User: How can a small binder grip a helical surface where greasy side chains lie among charged ones? The target is a helix-turn-helix transcriptional regulator from Paracoccus pantotrophus.

Target sequence: MKLRAIRESKGLSQAQLGELIGKDQATVQRAETMHKSAKLETYIACADALGVELSDIFTESRSDEEALLVIAYRSASSAARSRVLANLSEAEALPTEDDSRAKKADKGLGG

Starting 70-residue minibinder: SSEFLKIAAKIFEEFAEFAANNPEKFRSEEQIDKVLEKYYSILRDKGVSESRAELVVSVMRRGAIEELNQ

This is the structural model for those sequences.
């Protein structure tokens, strides 16, 4: 995975890249080490700020492709779980049978 | 980013929503593997290669088993 190498080739510190993406230095360091807390949105923001594609950071090897898929999985799972929990809470608050099938796409907490 | 990553991200979202809405189908590794067979087929139908579809499903399996063992 090439995030650190690309950042260094652009002459940026971790703190400077953090400033460009609205994050702190520790967030950039966690992304560069593929810490389990690093979010897909951070990698997308880094790629945009560095003027590269996300595929320039991750897709050189099978292990990089797997790592990116794991990051994407964690992000999608967190977002989907939040939406489902929000839908269930709304259904429990509504005393009607017909409203229990509300569309998930229209009722996400983020959206 | 690549079309493959967009397909994978959408599959991950759908799988996570399905799991949260159908927890009774995720109570053993055998049940998880049955669900994953369906997602493997969906990936192949979207033009994802065997190798990449296996990789995507392996990531989903790992995540589902981690949830099972909580």
């Amino acid at each position: 995975m090439k995030l650190r190498a690309i950042r260094e080739s652009k002459g940026l510190s971790q703190a400077q890249l953090g400033e460009l993406i609205g994050k702190d230095q520790a967030t950039v360091q966690r992304a560069e080490t593929m810490h389990k807390s690093a979010k897909l949105e951070t990698y997308i923001a880094c790629a945009d700020a560095l003027g590269v594609e996300l595929s320039d950071i991750f897709t050189e090897s099978r292990s990089d492709e797997e790592a990116l898929l794991v990051i994407a999985y964690r992000s999608a799972s967190s977002a989907a779980r939040s939406r489902v929990l929000a839908n269930l809470s709304e259904a429990e608050a509504l005393p009607t049978e017909d409203d229990s099938r509300a569309k998930k796409a229209d009722k996400g907490l983020g959206g | 980013s690549s079309e493959f990553l967009k397909i994978a991200a959408k599959i991950f979202e759908e799988f996570a929503e399905f799991a949260a809405n159908n927890p009774e189908k995720f109570r053993s590794e055998e049940q998880i593997d049955k669900v994953l067979e369906k997602y493997y087929s969906i990936l192949r139908d979207k033009g994802v290669s065997e190798s990449r579809a296996e990789l995507v499903v392996s990531v989903m399996r790992r995540g589902a088993i981690e949830e099972l063992n909580q």

Model: It has to cover the nonpolar patches while accommodating the charges, here using its first and third helices. All structures and binding changes discussed are computational predictions, not observations.

User: With L5F/A16R, does the binder hold on any differently?

Model: Yes, its predicted hold is far weaker. In helix 1, binder L5 rests against target L68, and A16 against target S77. Both replacements add bulk and may crowd the interface, but the variant has no reliable pose to confirm that.

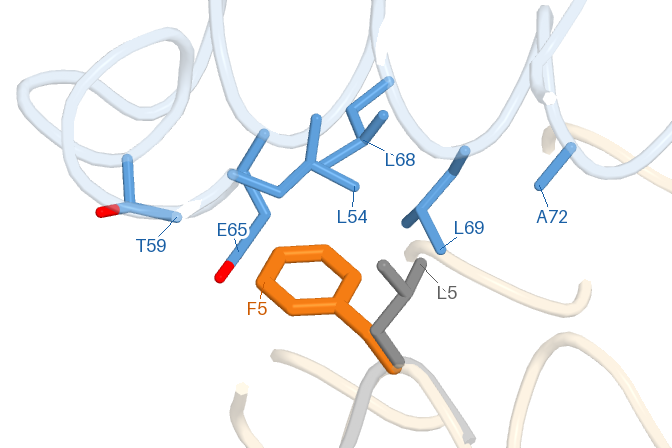
L5F overlaid on the earlier pose near target L68 and L69, with the old side chain gray, the new one orange and target residues blue. The close-ups each come from a single predicted structure, whose polar contacts are dashed; the text follows the consensus of the predictions, so the two can differ.

User: Does F12A/E67K gain or lose affinity?

Model: It loses predicted affinity. Binder F12 covers target L69, A72 and Y73, while E67 in helix 3 pairs with target R81. The new contacts are uncertain, but alanine offers less nonpolar surface and lysine could repel that arginine.

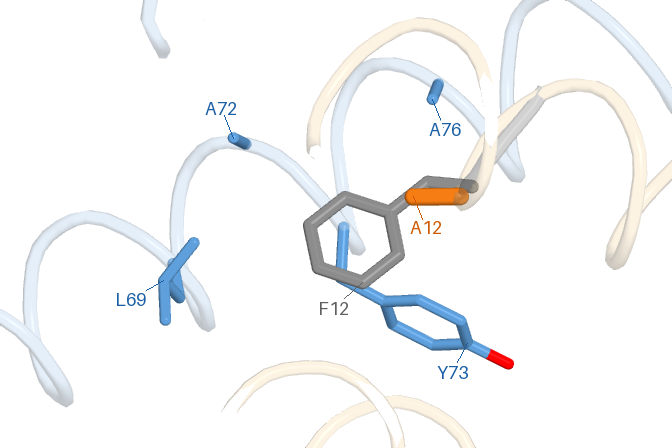
F12A overlaid on the earlier pose, with target L69, A72 and Y73.

User: Which way would A20K/N21E move binding?

Model: Sharply downward, in the prediction. Both original helix 1 residues lean on target V84. Charges may suit that nonpolar neighbor poorly, or lysine may repel nearby target arginines; no dependable pose settles it.

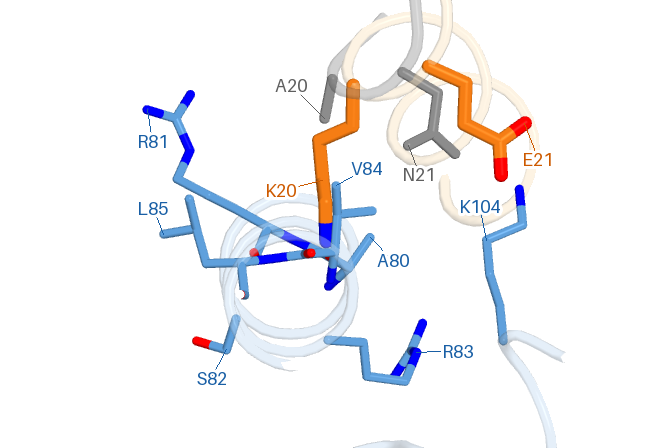
A20K/N21E overlaid on the earlier pose, with target R81, R83 and V84.

User: What does S51Y/V56W do to affinity?

Model: It lowers predicted affinity greatly. In helix 3, S51 hydrogen-bonds to target R62 and V56 meets target L69. Large rings may not fit there, though their placement is unresolved.

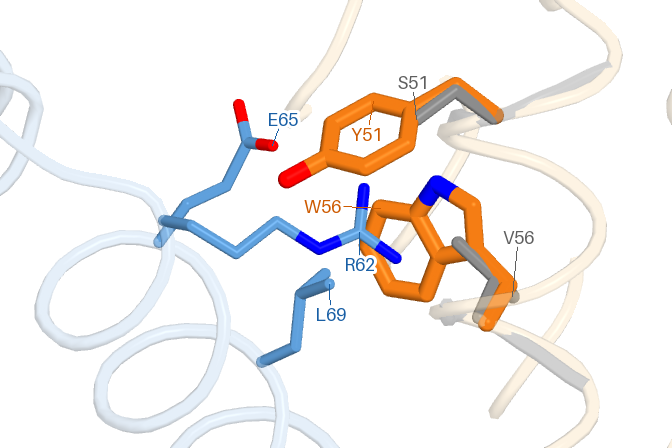
S51Y/V56W overlaid on the earlier pose, with target R62 and L69.

User: Is S1E/F15L worth synthesizing for tighter binding?

Model: No, it is predicted to bind worse. Binder S1, at the chain's tip, grazes target E53, and F15 lies against target Y73. The variant's pose is uncertain, but like-charge repulsion or the lost aromatic contact could be responsible.

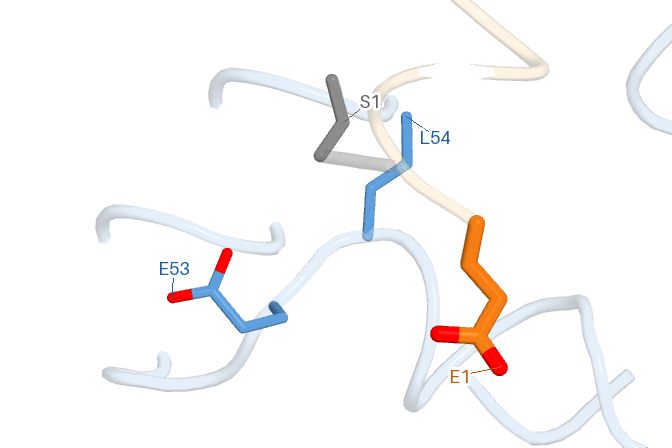
S1E overlaid on the earlier pose, with target E53 and L54.

User: Does E17K/L55V change the binder's hold?

Model: Yes, the modelled hold weakens greatly, leaving no trustworthy pose. Binder E17 touches target A80 and forms a salt bridge with R83, which lysine cannot maintain. Binder L55 spans target R62, E65, E66 and L69, perhaps beyond valine's reach.

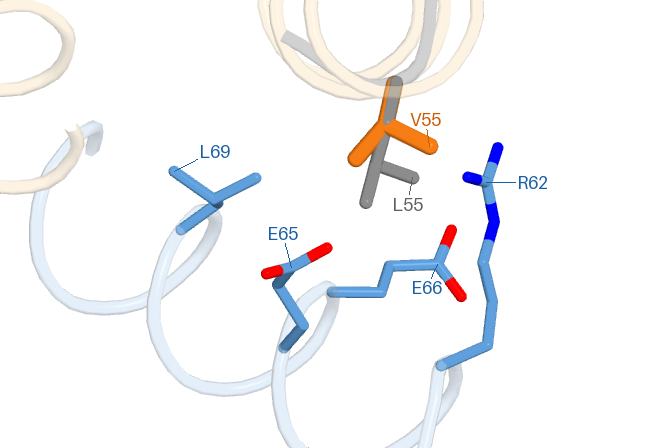
L55V overlaid on the earlier pose, with target R62, E65, E66 and L69.

User: Is affinity gained or lost with L55Q/G63R?

Model: Much is lost, by prediction. Glutamine puts a polar group in leucine's place beside target L69, and arginine adds bulk where binder G63 skims target Y73. Either could disrupt helix 3's fit, but the new contacts are unknown.

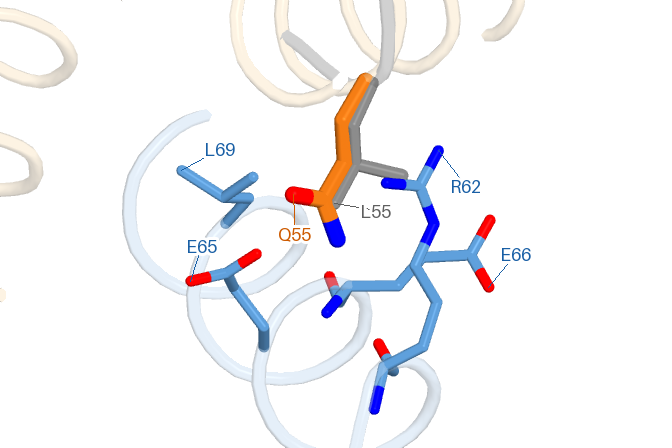
L55Q overlaid on the earlier pose, with target R62, E65, E66 and L69.

User: Where would A20T/V56A take binding?

Model: Far downward, as computed, with no clear pose. Threonine adds a branch beside target V84, while alanine trims the binder's contact with target L69. Position 56 may need a medium-sized side chain, although neither replacement there comes alone.

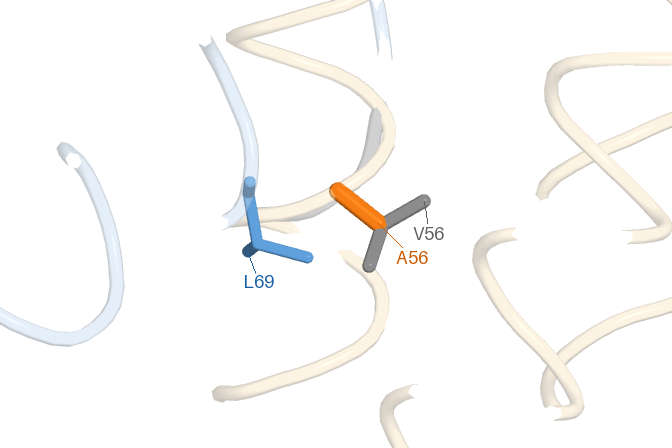
V56A overlaid on the earlier pose, with target L69.

User: How does F4Y/R62Y affect affinity?

Model: It lowers predicted affinity. Binder F4 sits against target E65 and L69, where an added hydroxyl might be awkward to bury. Replacing binder R62 removes a like charge near target R74, which would ordinarily help. The pose is too uncertain to explain the result, and the starting sequence remains the working design.

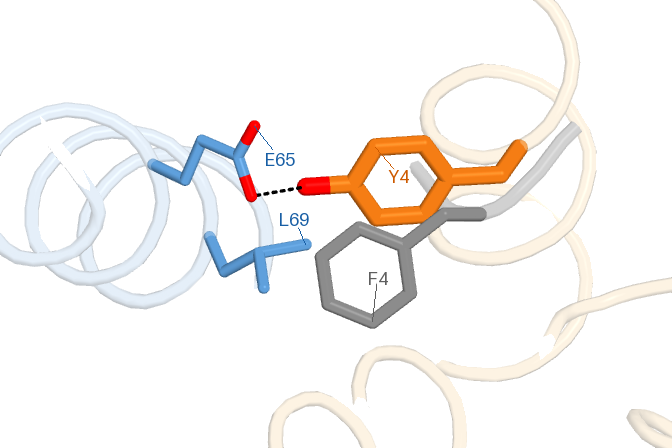
F4Y, with target E65 and L69.

User: Would A20E/R52H be worth making for a tighter binder?

Model: Likely so: predicted binding improves, and it becomes the working design. Binder H52 trades arginine's salt bridge with target E65 for a hydrogen bond and close packing, while binder F4 loses contact with that glutamate. Binder E20 only brushes target R81 and V84, where alanine sat against V84. Histidine's fit or glutamate's attraction to R81 may help, but their contributions cannot be separated.

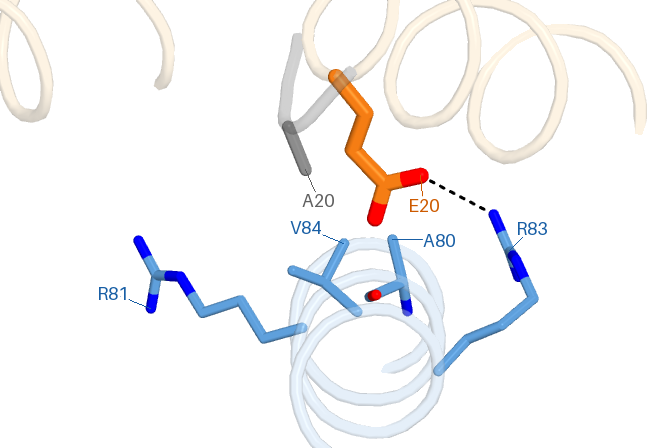
A20E, with target A80, R81, R83 and V84.

User: Does adding E13N/E67R alter the hold?

Model: Yes, it is expected to be much weaker. In the working design, E13 meets target A76 and E67 has no stable partner. The variant cannot be placed reliably, but losing acids and adding a positive charge may be unfavorable near target R81 and R83.

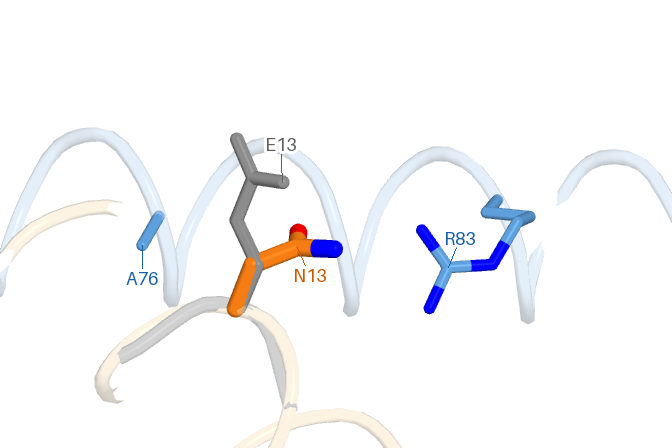
E13N overlaid on the earlier pose, with target A76 and R83.

User: Does F12V/H52R gain affinity or lose it?

Model: It loses heavily in the prediction. Valine shrinks the side chain covering target L69, A72 and Y73, and restoring arginine removes histidine's fit against target E65. Without a credible pose, neither can be singled out.

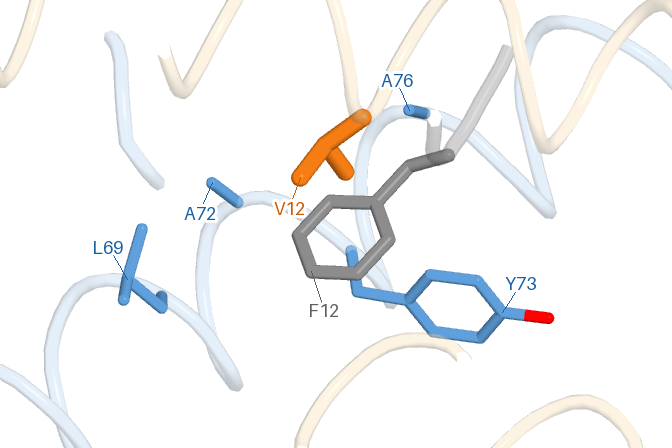
F12V, with target L69, A72, Y73 and A76.

User: In what direction would E20Q/M60I move binding?

Model: Steeply downward, according to the model. Glutamine removes the binder's charge near target R81. Isoleucine replaces flexible M60, which contacts target Y73 in the starting design, with a stiffer branched shape. Either might matter; the new arrangement is unresolved.

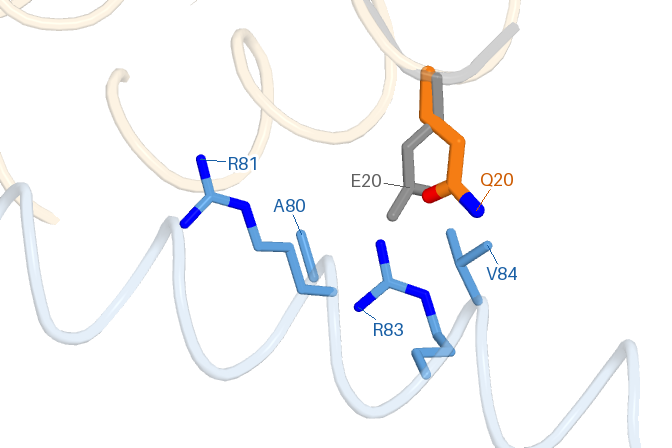
E20Q overlaid on the earlier pose, with target R81, R83 and V84.

User: What happens to affinity with S51D/A64D?

Model: Predicted affinity drops greatly, and no pose is convincing. Binder S51 hydrogen-bonds to target R62, and A64 lightly touches target Y73. Aspartate could in principle pair with that arginine, but it is costly to bury and tends to destabilize a helix's middle.

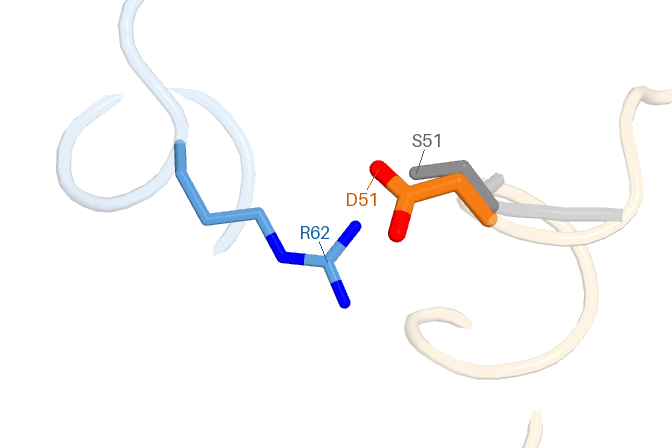
S51D overlaid on the earlier pose, with target R62.

User: Is S1T/F4E worth synthesizing?

Model: No, it is expected to bind much worse. Binder S1 now just grazes target E60, and threonine is a mild change. Glutamate replaces the F4 ring against target L69 and brings negative charge near target E65. That seems the likelier problem, though there is no firm pose to check.

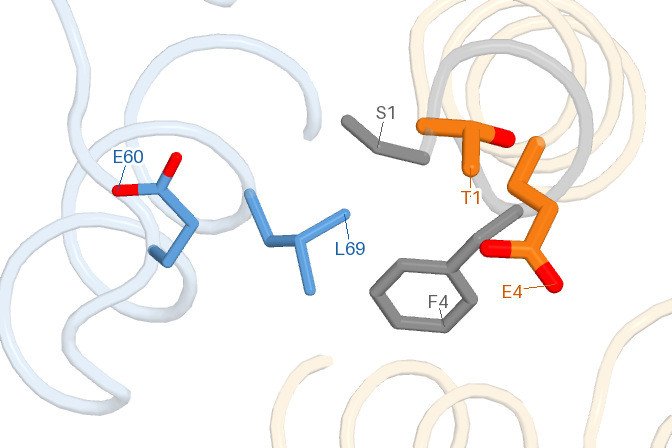
F4E/S1T, with target E60 and L69.

User: Does A9I/F12V make the binder hold on differently?

Model: Yes, the predicted hold is far better, so both replacements join the working design. Binder A9 has no steady contact, whereas I9 lightly reaches target L40, L54, L68 and A72. Binder V12 keeps target A72 and Y73 but gives up L69.

The pose shifts. Binder F4 moves from target L69 to E65, L5 gains target S55, and A16 gains target A76. Binder V59 leaves target Y73, and binder R62 escapes the like charge of target R74. Since F12V fares badly alongside H52R, its effect probably depends on context. Growing position 9 while shrinking position 12, a helical turn away, may let helix 1 settle differently.

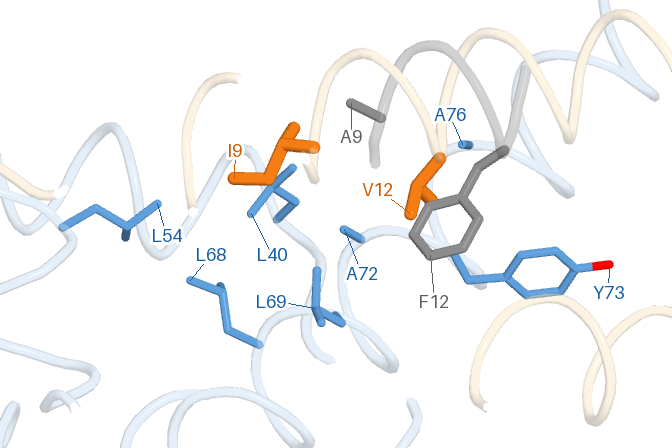
F12V/A9I, with target L40, L54, L68, L69, A72 and Y73.

User: Which design comes out best overall?

Model: The one carrying A9I/F12V/A20E/R52H, which has a confidently modelled interface and is predicted to bind far better than the start.

Final sequence: SSEFLKIAIKIVEEFAEFAENNPEKFRSEEQIDKVLEKYYSILRDKGVSESHAELVVSVMRRGAIEELNQ

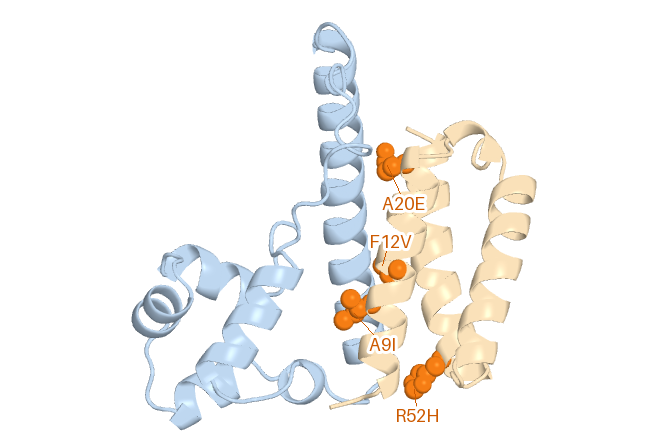
The whole final complex, with the target pale blue, the binder pale orange and the side chains that differ from the start as orange spheres.

User: What does this target want from a binder?

Model: The predictions favor a nonpolar center with matched polar edges. Binder L55, V56 and V59 cover target L69, V12 and F15 meet target Y73, and L5 meets target L68. A small A16 sits against target A76, and isoleucine at 9 goes well with valine at 12.

At one edge, the model favors binder acids: E17 pairs with target R83, and E20 and E67 with target R81. At the other, binder S51 hydrogen-bonds to target R62, binder H52 and F4 engage target E65, and binder R62 pairs with target E66.

The predictions discourage positive charges facing the target's arginines, large side chains at binder 16, 51 or 56, shorter or polar ones at 55, and an acid at 4. Because every step changes a pair of residues, these preferences remain inferences about each position.